# Minibinder designs against a Bacillaceae NUDIX hydrolase

Target, a NUDIX hydrolase from Bacillaceae: MVWKINSTTEKKVDRFGITIDKVVLPDGEEITFSFLHFAKGVCILPITEDHEVVVLKQYRHAIKSWQWELPAGAIDHEDQAPIDVAKKELEEETGYTAEHWLDLGSFYPSPGSTSEEIFLFAAAGLRPSVQKLENSEQIELHTISMEELKNLVKNGEFKHGAGLAAILRYKFITD

Starting binder: MSQLTKIKQKNLRSRIDAVKRLHKSGKYSKKRAEEDLEVLGEIILENFPEDSPIVKYLFKKIYE

A model of the two together, with the target as the first chain:
């Protein structure tokens, strides 16, 4: 049964929204349930005609390390279509546009704690364009074989949750 | 040079190499590869001074 919401309080810390709901459980018990409210996001699996993948090596301050990732970004305004944001993020982060797009659906990274939903795409027919990195974006661009990507996943070196979801969806959809 | 400038140089080199691999593998015709490399050449000149060592290096990689 869906919980009844008696009241909602919202707080912000920098870019993070915290939602604090007072809810009534199906048995009548009232509890406080807090979660992080995130904007929706996109993640793109860009594939070349040689079946290589354009991947990023990106510095992530929250874990203070360089990570293998797929291009990804936030949907900053709720009226933006996920595909339009995906096209923009691909171009800005990699310097590629793409002629063909495949919708891979979406997933929830951590629905027990956040409202985040990420829309997944594959992109093909890559064409050069302008890369536009922000000063806070330390992004190294790599084009690697699908076999090398598979090994990074197998060895636990590829840890990007949205990237793993996109790779898995692509594999199952195109097998 | 700045860390951002080093990243931009490495990224442009990686993109040049990808086009050349597509041509060598037969997936890109000579014409298609030349079109993509021409666009990359324009991007290089927009990002760096024309007489810089970075421009010379990247154009050397285009024409190798």
């Amino acid at each position: 049964m869906v919980w009844k919401i008696n009241s909602t309080t919202e707080k912000k810390v920098d870019r993070f929204g915290i939602t604090i709901d007072k809810v009534v459980l199906p048995d009548g018990e009232e509890i406080t349930f807090s979660f992080l409210h995130f904007a929706k996001g996109v993640c793109i699996l860009p594939i070349t005609e040689d079946h290589e993948v354009v991947v990023l090596k990106q510095y992530r301050h929250a874990i203070k390390s360089w990570q293998w990732e797929l291009p990804a970004g936030a949907i900053d305004h709720e009226d933006q279509a996920p595909i339009d944001v995906a096209k923009k993020e691909l171009e800005e982060e990699t310097g590629y546009t793409a002629e063909h797009w495949l919708d891979l659906g979406s997933f929830y990274p951590s629905p027990g704690s956040t409202s985040e939903e990420i829309f997944l795409f594959a992109a093909a027919g890559l064409r050069p364009s302008v890369q536009k990195l922000e000063n806070s974006e330390q992004i190294e661009l790599h084009t690697i074989s699908m076999e090398e990507l598979k090994n990074l996943v197998k060895n636990g070196e590829f840890k990007h949750g949205a990237g793993l979801a996109a790779i898995l969806r692509y594999k199952f959809i195109t097998d | 040079m700045s860390q951002l400038t080093k990243i931009k140089q490495k990224n442009l080199r990686s993109r040049i190499d990808a086009v050349k691999r597509l041509h060598k593998s037969g997936k890109y015709s000579k014409k298609r590869a030349e079109e993509d490399l021409e666009v990359l050449g324009e991007i290089i000149l927009e990002n760096f001074p024309e007489d810089s060592p970075i421009v010379k290096y990247l154009f050397k990689k285009i024409y190798e």

All structures and binding outcomes here came from computer prediction, not from measurement.

## 1. S25R

Binder S25, on helix 1, hydrogen-bonded to target D50. With arginine there, predicted affinity was higher, and this design became the reference for further edits. R25 formed salt bridges with target D50 and E52, probably because its long, positive side chain could span this acidic patch.

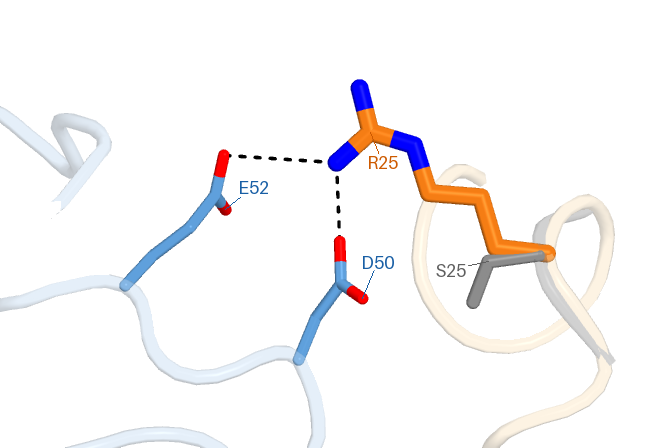
S25R with target D50 and E52, showing the old side chain in gray, the new one in orange and target residues in blue. Only one of the repeated predictions is pictured each time, with dashes for its possible hydrogen bonds; the text goes by what most predictions agree on, which may be fewer bonds.

## 2. L40T

Binder L40, on helix 2, rested against target P128. Predicted affinity was far lower, and the edit was dropped. T40 only grazed P128, suggesting that the shorter, more polar threonine could not cover the proline's nonpolar ring.

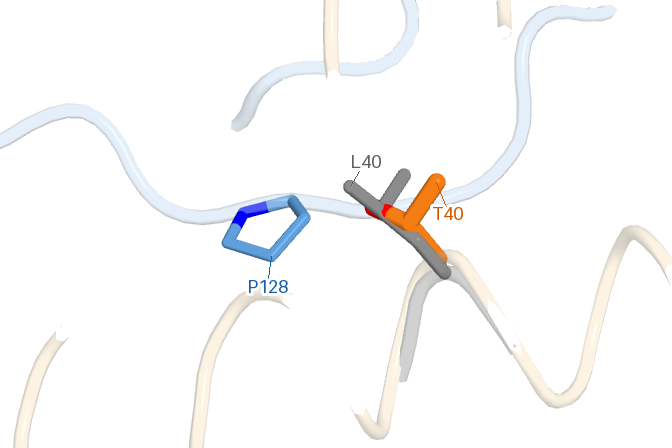
L40T with target P128.

## 3. R32K

Binder R32, on helix 2, made a salt bridge with target E49 and lay against target R127 despite their like charges. Lysine gave lower predicted affinity and was not kept. It preserved the salt bridge and stayed near R127, but no longer packed against it. Arginine's flat guanidinium group may have offered a contact surface that lysine lacked.

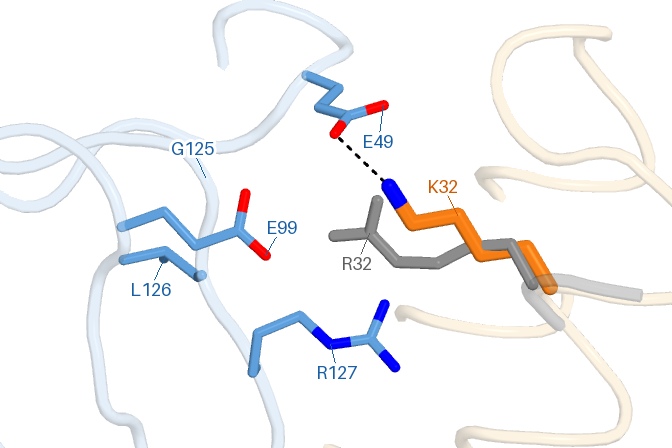
R32K with target E49, E99, G125, L126 and R127.

## 4. N11E

Binder N11, on helix 1, hydrogen-bonded to target Q131 and the backbone of I139 and L141, and also touched E140. Predicted affinity came out lower, so asparagine stayed. The binder shifted, with E11 hydrogen-bonding to target T143 and contacting L141 and H142. An amide can both donate and accept hydrogen bonds, whereas a carboxylate only accepts, which likely explained the loss of the original network.

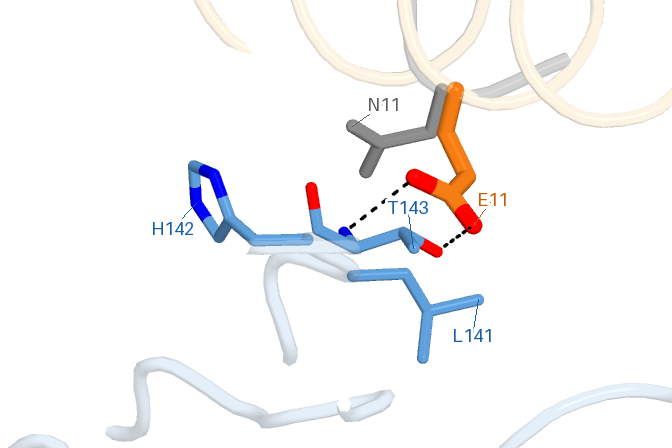
N11E with target L141, H142 and T143, the old binder overlaid on the new pose.

## 5. Q3S/Y28K

Binder Q3, on helix 1, brushed target Q138, while Y28, in the loop between the helices, hydrogen-bonded to the backbone of target L126. Predicted affinity was about the same, and the reference stood. S3 had no stable contact. K28 formed a salt bridge with target E49, while binder R32 switched from E49 to E99, so the gains and losses may have canceled.

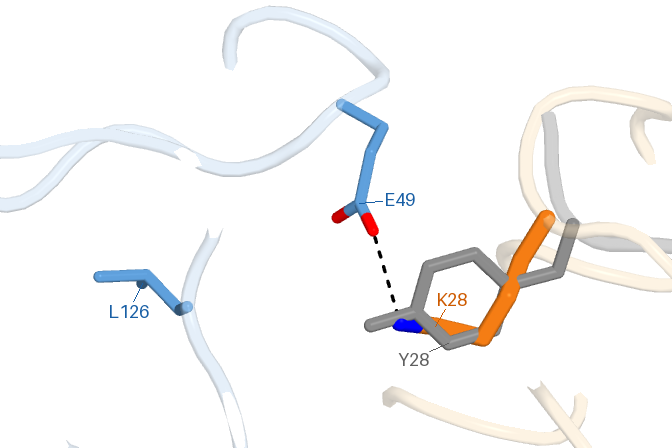
Y28K with target E49 and L126.

## 6. A18L/L22M/R25M

On binder helix 1, A18 lightly touched target Y96 and T143, L22 lay against E49 and D50, and R25 paired with D50 and E52. The combination had lower predicted affinity and was discarded. L18 reached target T48 and Y96, but each methionine merely leaned on D50. Losing the R25 salt bridges was a plausible cause, although this design did not separate the edits.

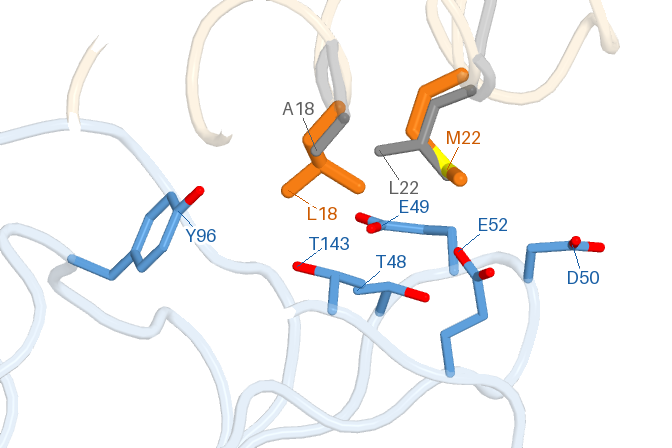
L22M and A18L with target T48, E49, D50, E52, Y96 and T143.

## 7. I43Y

Binder I43, on helix 2, sat against target S129 and V130. Tyrosine left predicted affinity far lower and was rejected. Y43 still touched V130 but no longer S129. The large ring perhaps fitted this loop less well than a compact aliphatic side chain, though the contacts hardly explained the size of the drop.

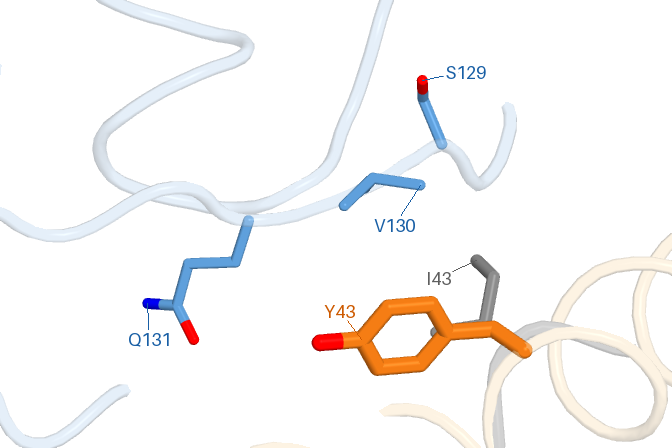
I43Y with target S129, V130 and Q131.

## 8. L4R/R32K/D36G

Binder L4, on helix 1, contacted target L133. On helix 2, R32 engaged target E49 and R127, while D36 formed a salt bridge with R127 and touched P128. Predicted affinity was far lower, and none of the edits was kept. The binder could not be placed reliably, leaving no new contacts to interpret. R32K had already been unfavorable alone, and glycine, which lacks the acidic group, may also have weakened the helix.

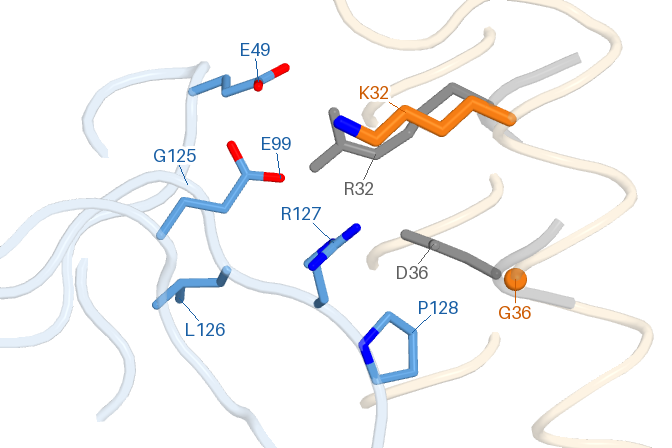
R32K and D36G with target E49, E99, G125, L126, R127 and P128.

## 9. S14V/R15Q

On binder helix 1, S14 skimmed target L141, H142 and T143. R15 hydrogen-bonded to the backbone of target G95 and S129 and packed against G95, Y96 and L141. This pair gave higher predicted affinity and was carried into the new reference. V14 settled against L141, while Q15 kept the G95 hydrogen bond and the Y96 and L141 contacts without the bond to S129. Better nonpolar coverage of L141 may have helped, but neither edit was tested alone.

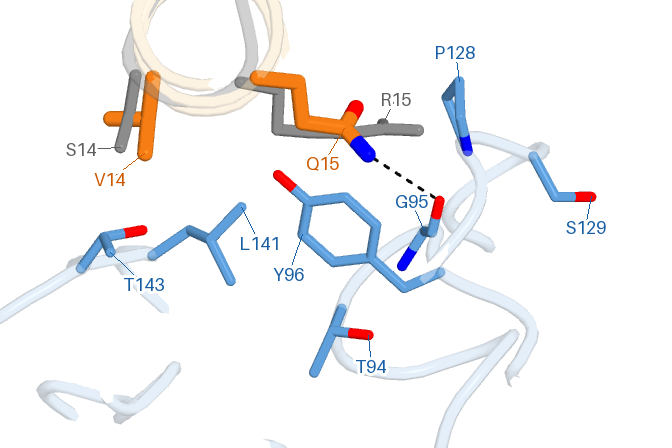
R15Q and S14V with target T94, G95, Y96, P128, S129, L141 and T143.

## 10. R21Y/Y28W/I43L

Binder R21, on helix 1, made a salt bridge with target E52. Y28 touched target E49 and bonded to the L126 backbone, and I43 contacted S129 and V130. Predicted affinity was far lower, leaving the reference in place. Y21 hydrogen-bonded to target D50 and touched E52, W28 hydrogen-bonded to E49 and touched R127, and L43 kept the isoleucine's partners. The new neutral contacts may have been a poor trade for the salt bridge, though no single edit could be blamed.

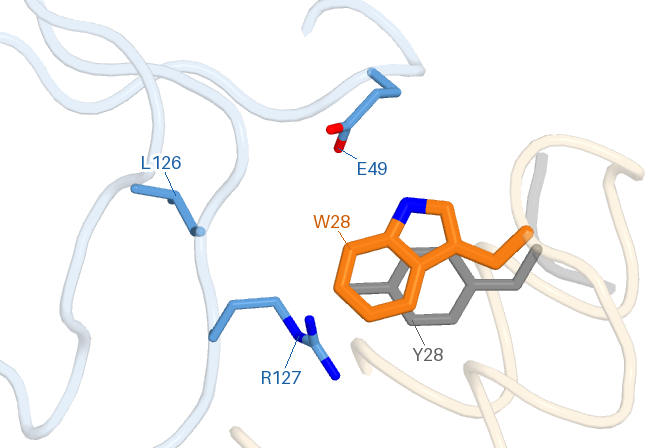
Y28W with target E49, L126 and R127.

## 11. L4K

Binder L4 lay against target L133. Lysine left predicted affinity essentially unchanged and was not adopted. K4 hydrogen-bonded to target N135 instead. Exchanging a nonpolar contact for a polar one at little cost suggested that this position contributed little.

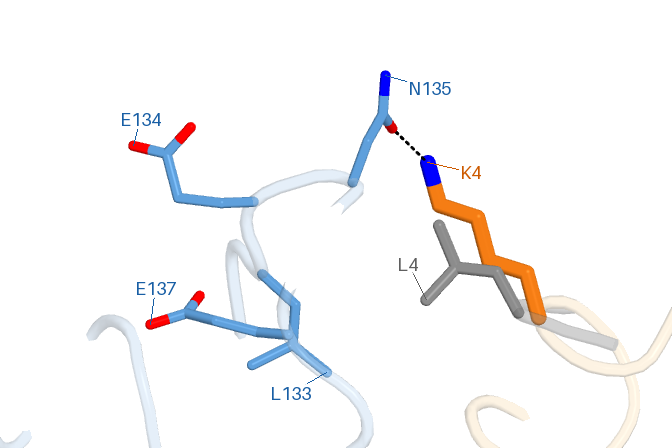
L4K with target L133, E134, N135 and E137.

## 12. A18D/Y28S/E38K

Binder A18 only just reached target Y96, Y28 contacted E49 and the L126 backbone, and E38, on helix 2, had no lasting target contact. Predicted affinity was higher, and the design with all three edits became the reference. D18 hydrogen-bonded to target Y96 and T143, whose hydroxyl groups suit a carboxylate. Neither S28 nor K38 held a target contact, but binder R32 picked up a hydrogen bond to the L126 backbone. D18 offered the most direct explanation, although its effect was not isolated.

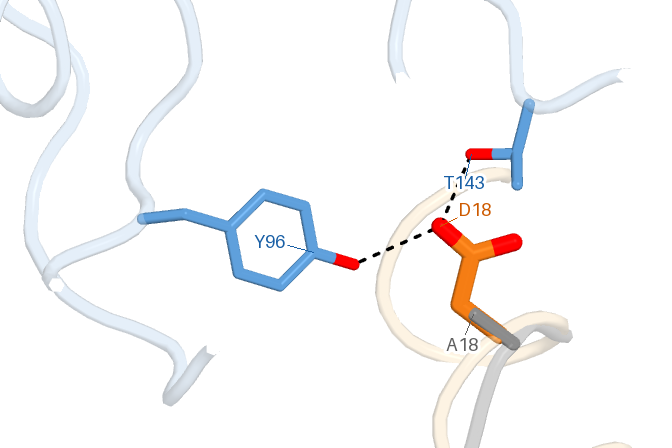
A18D with target Y96 and T143.

## 13. L4Q/D36Y

Binder L4 now only brushed target N135 and E137, while D36 lay against R127 and P128 and formed a salt bridge with R127. The edits resulted in lower predicted affinity and were set aside. Q4 remained peripheral, and Y36 kept the packing without the salt bridge. Binder R32 also lost its bond to target L126. Removing the negative charge beside target R127 seemed the likelier cause.

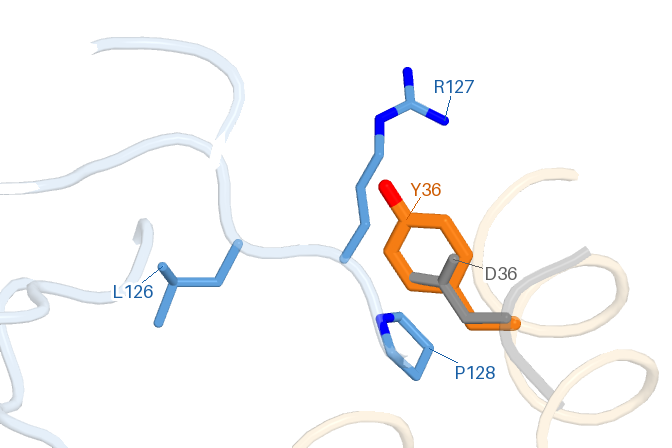
D36Y with target L126, R127 and P128.

## 14. L22Y

Binder L22 nestled against target E49 and D50. Predicted affinity was lower with tyrosine, so leucine was retained. Y22 contacted target T48 and D50 but not E49, and binder R21 and D36 lost packing against target E52 and R127, respectively. The bulkier ring may have disturbed the fit around the acidic loop.

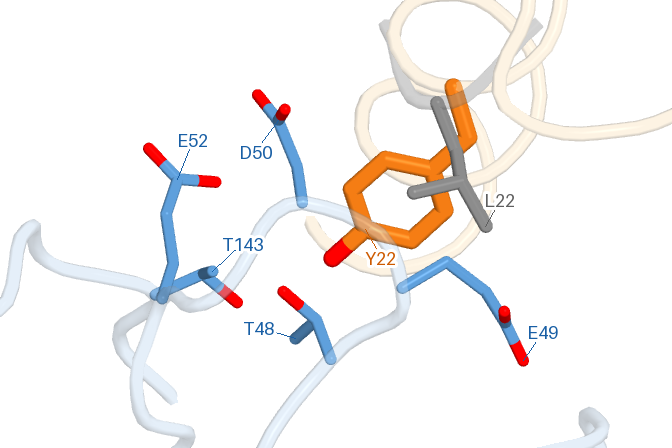
L22Y with target T48, E49, D50, E52 and T143.

## 15. Q15F

Binder Q15 hydrogen-bonded to the backbone of target G95 and lay against Y96 and L141. Phenylalanine gave far lower predicted affinity and was not carried forward. No dependable binding arrangement emerged. Both glutamine and arginine were flexible and could donate a hydrogen bond here, so a rigid, nonpolar ring probably suited the site poorly.

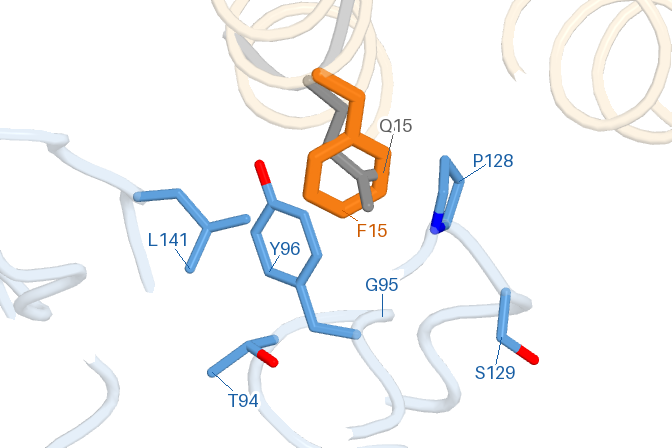
Q15F with target T94, G95, Y96, P128, S129 and L141.

## 16. Q15R/D18T/R25S

Binder Q15 bonded to the target G95 backbone, D18 to Y96 and T143, and R25 formed salt bridges with D50 and E52. Predicted affinity was lower, and the reference was kept. R15 regained its bond to the target S129 backbone, but T18 bonded only to T143 and S25 only to D50. Reversing the favorable S25R edit likely contributed, and losing the Y96 hydrogen bond may have added to the cost.

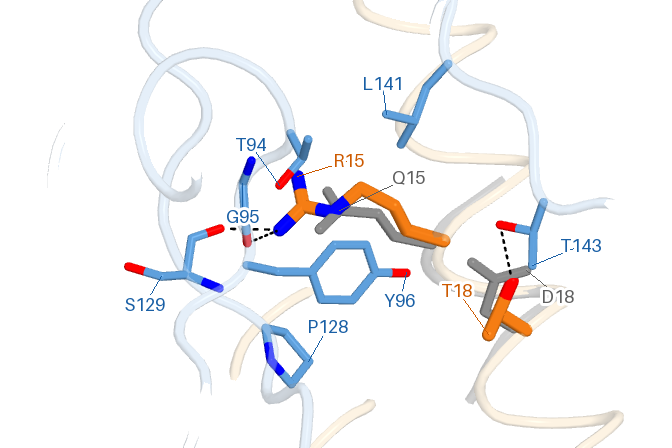
Q15R and D18T with target T94, G95, Y96, P128, S129, L141 and T143.

## The best design and what the target favored

Design 12 was the best overall, carrying S14V/R15Q/A18D/S25R/Y28S/E38K. Its interface was modelled with confidence, and its predicted affinity was far higher than the starting binder's.

Final binder: MSQLTKIKQKNLRVQIDDVKRLHKRGKSSKKRAEEDLKVLGEIILENFPEDSPIVKYLFKKIYE

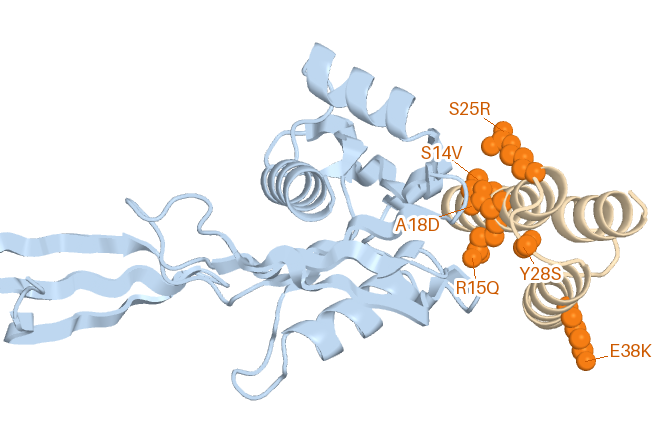
The whole final complex, with the target in pale blue, the binder in pale orange and side chains that differ from the start as orange spheres.

On binder helix 1, the predictions favored an amide at position 11 for target Q131 and the I139 and L141 backbone, and a flexible hydrogen-bond donor at 15 for G95. They favored leucine at 22 and arginine at 25 against the acidic patch of target E49, D50 and E52. Support for V14 against target L141, D18 against Y96 and T143, and R21 against E52 came only from combined edits.

On helix 2, the predictions favored arginine at 32 for target E49 and R127 and, less certainly, an acid at 36 for R127. Aliphatic side chains at 39, 40 and 43 covered target P128 to V130, although 39 was never varied. Binder positions 3, 4 and 28 appeared more tolerant. The changes to avoid, by these predictions, were aromatic rings at 15, 22 and 43, glutamate at 11, lysine at 32, a short polar residue at 40, and loss of the charge pairs with target D50, E52 and R127.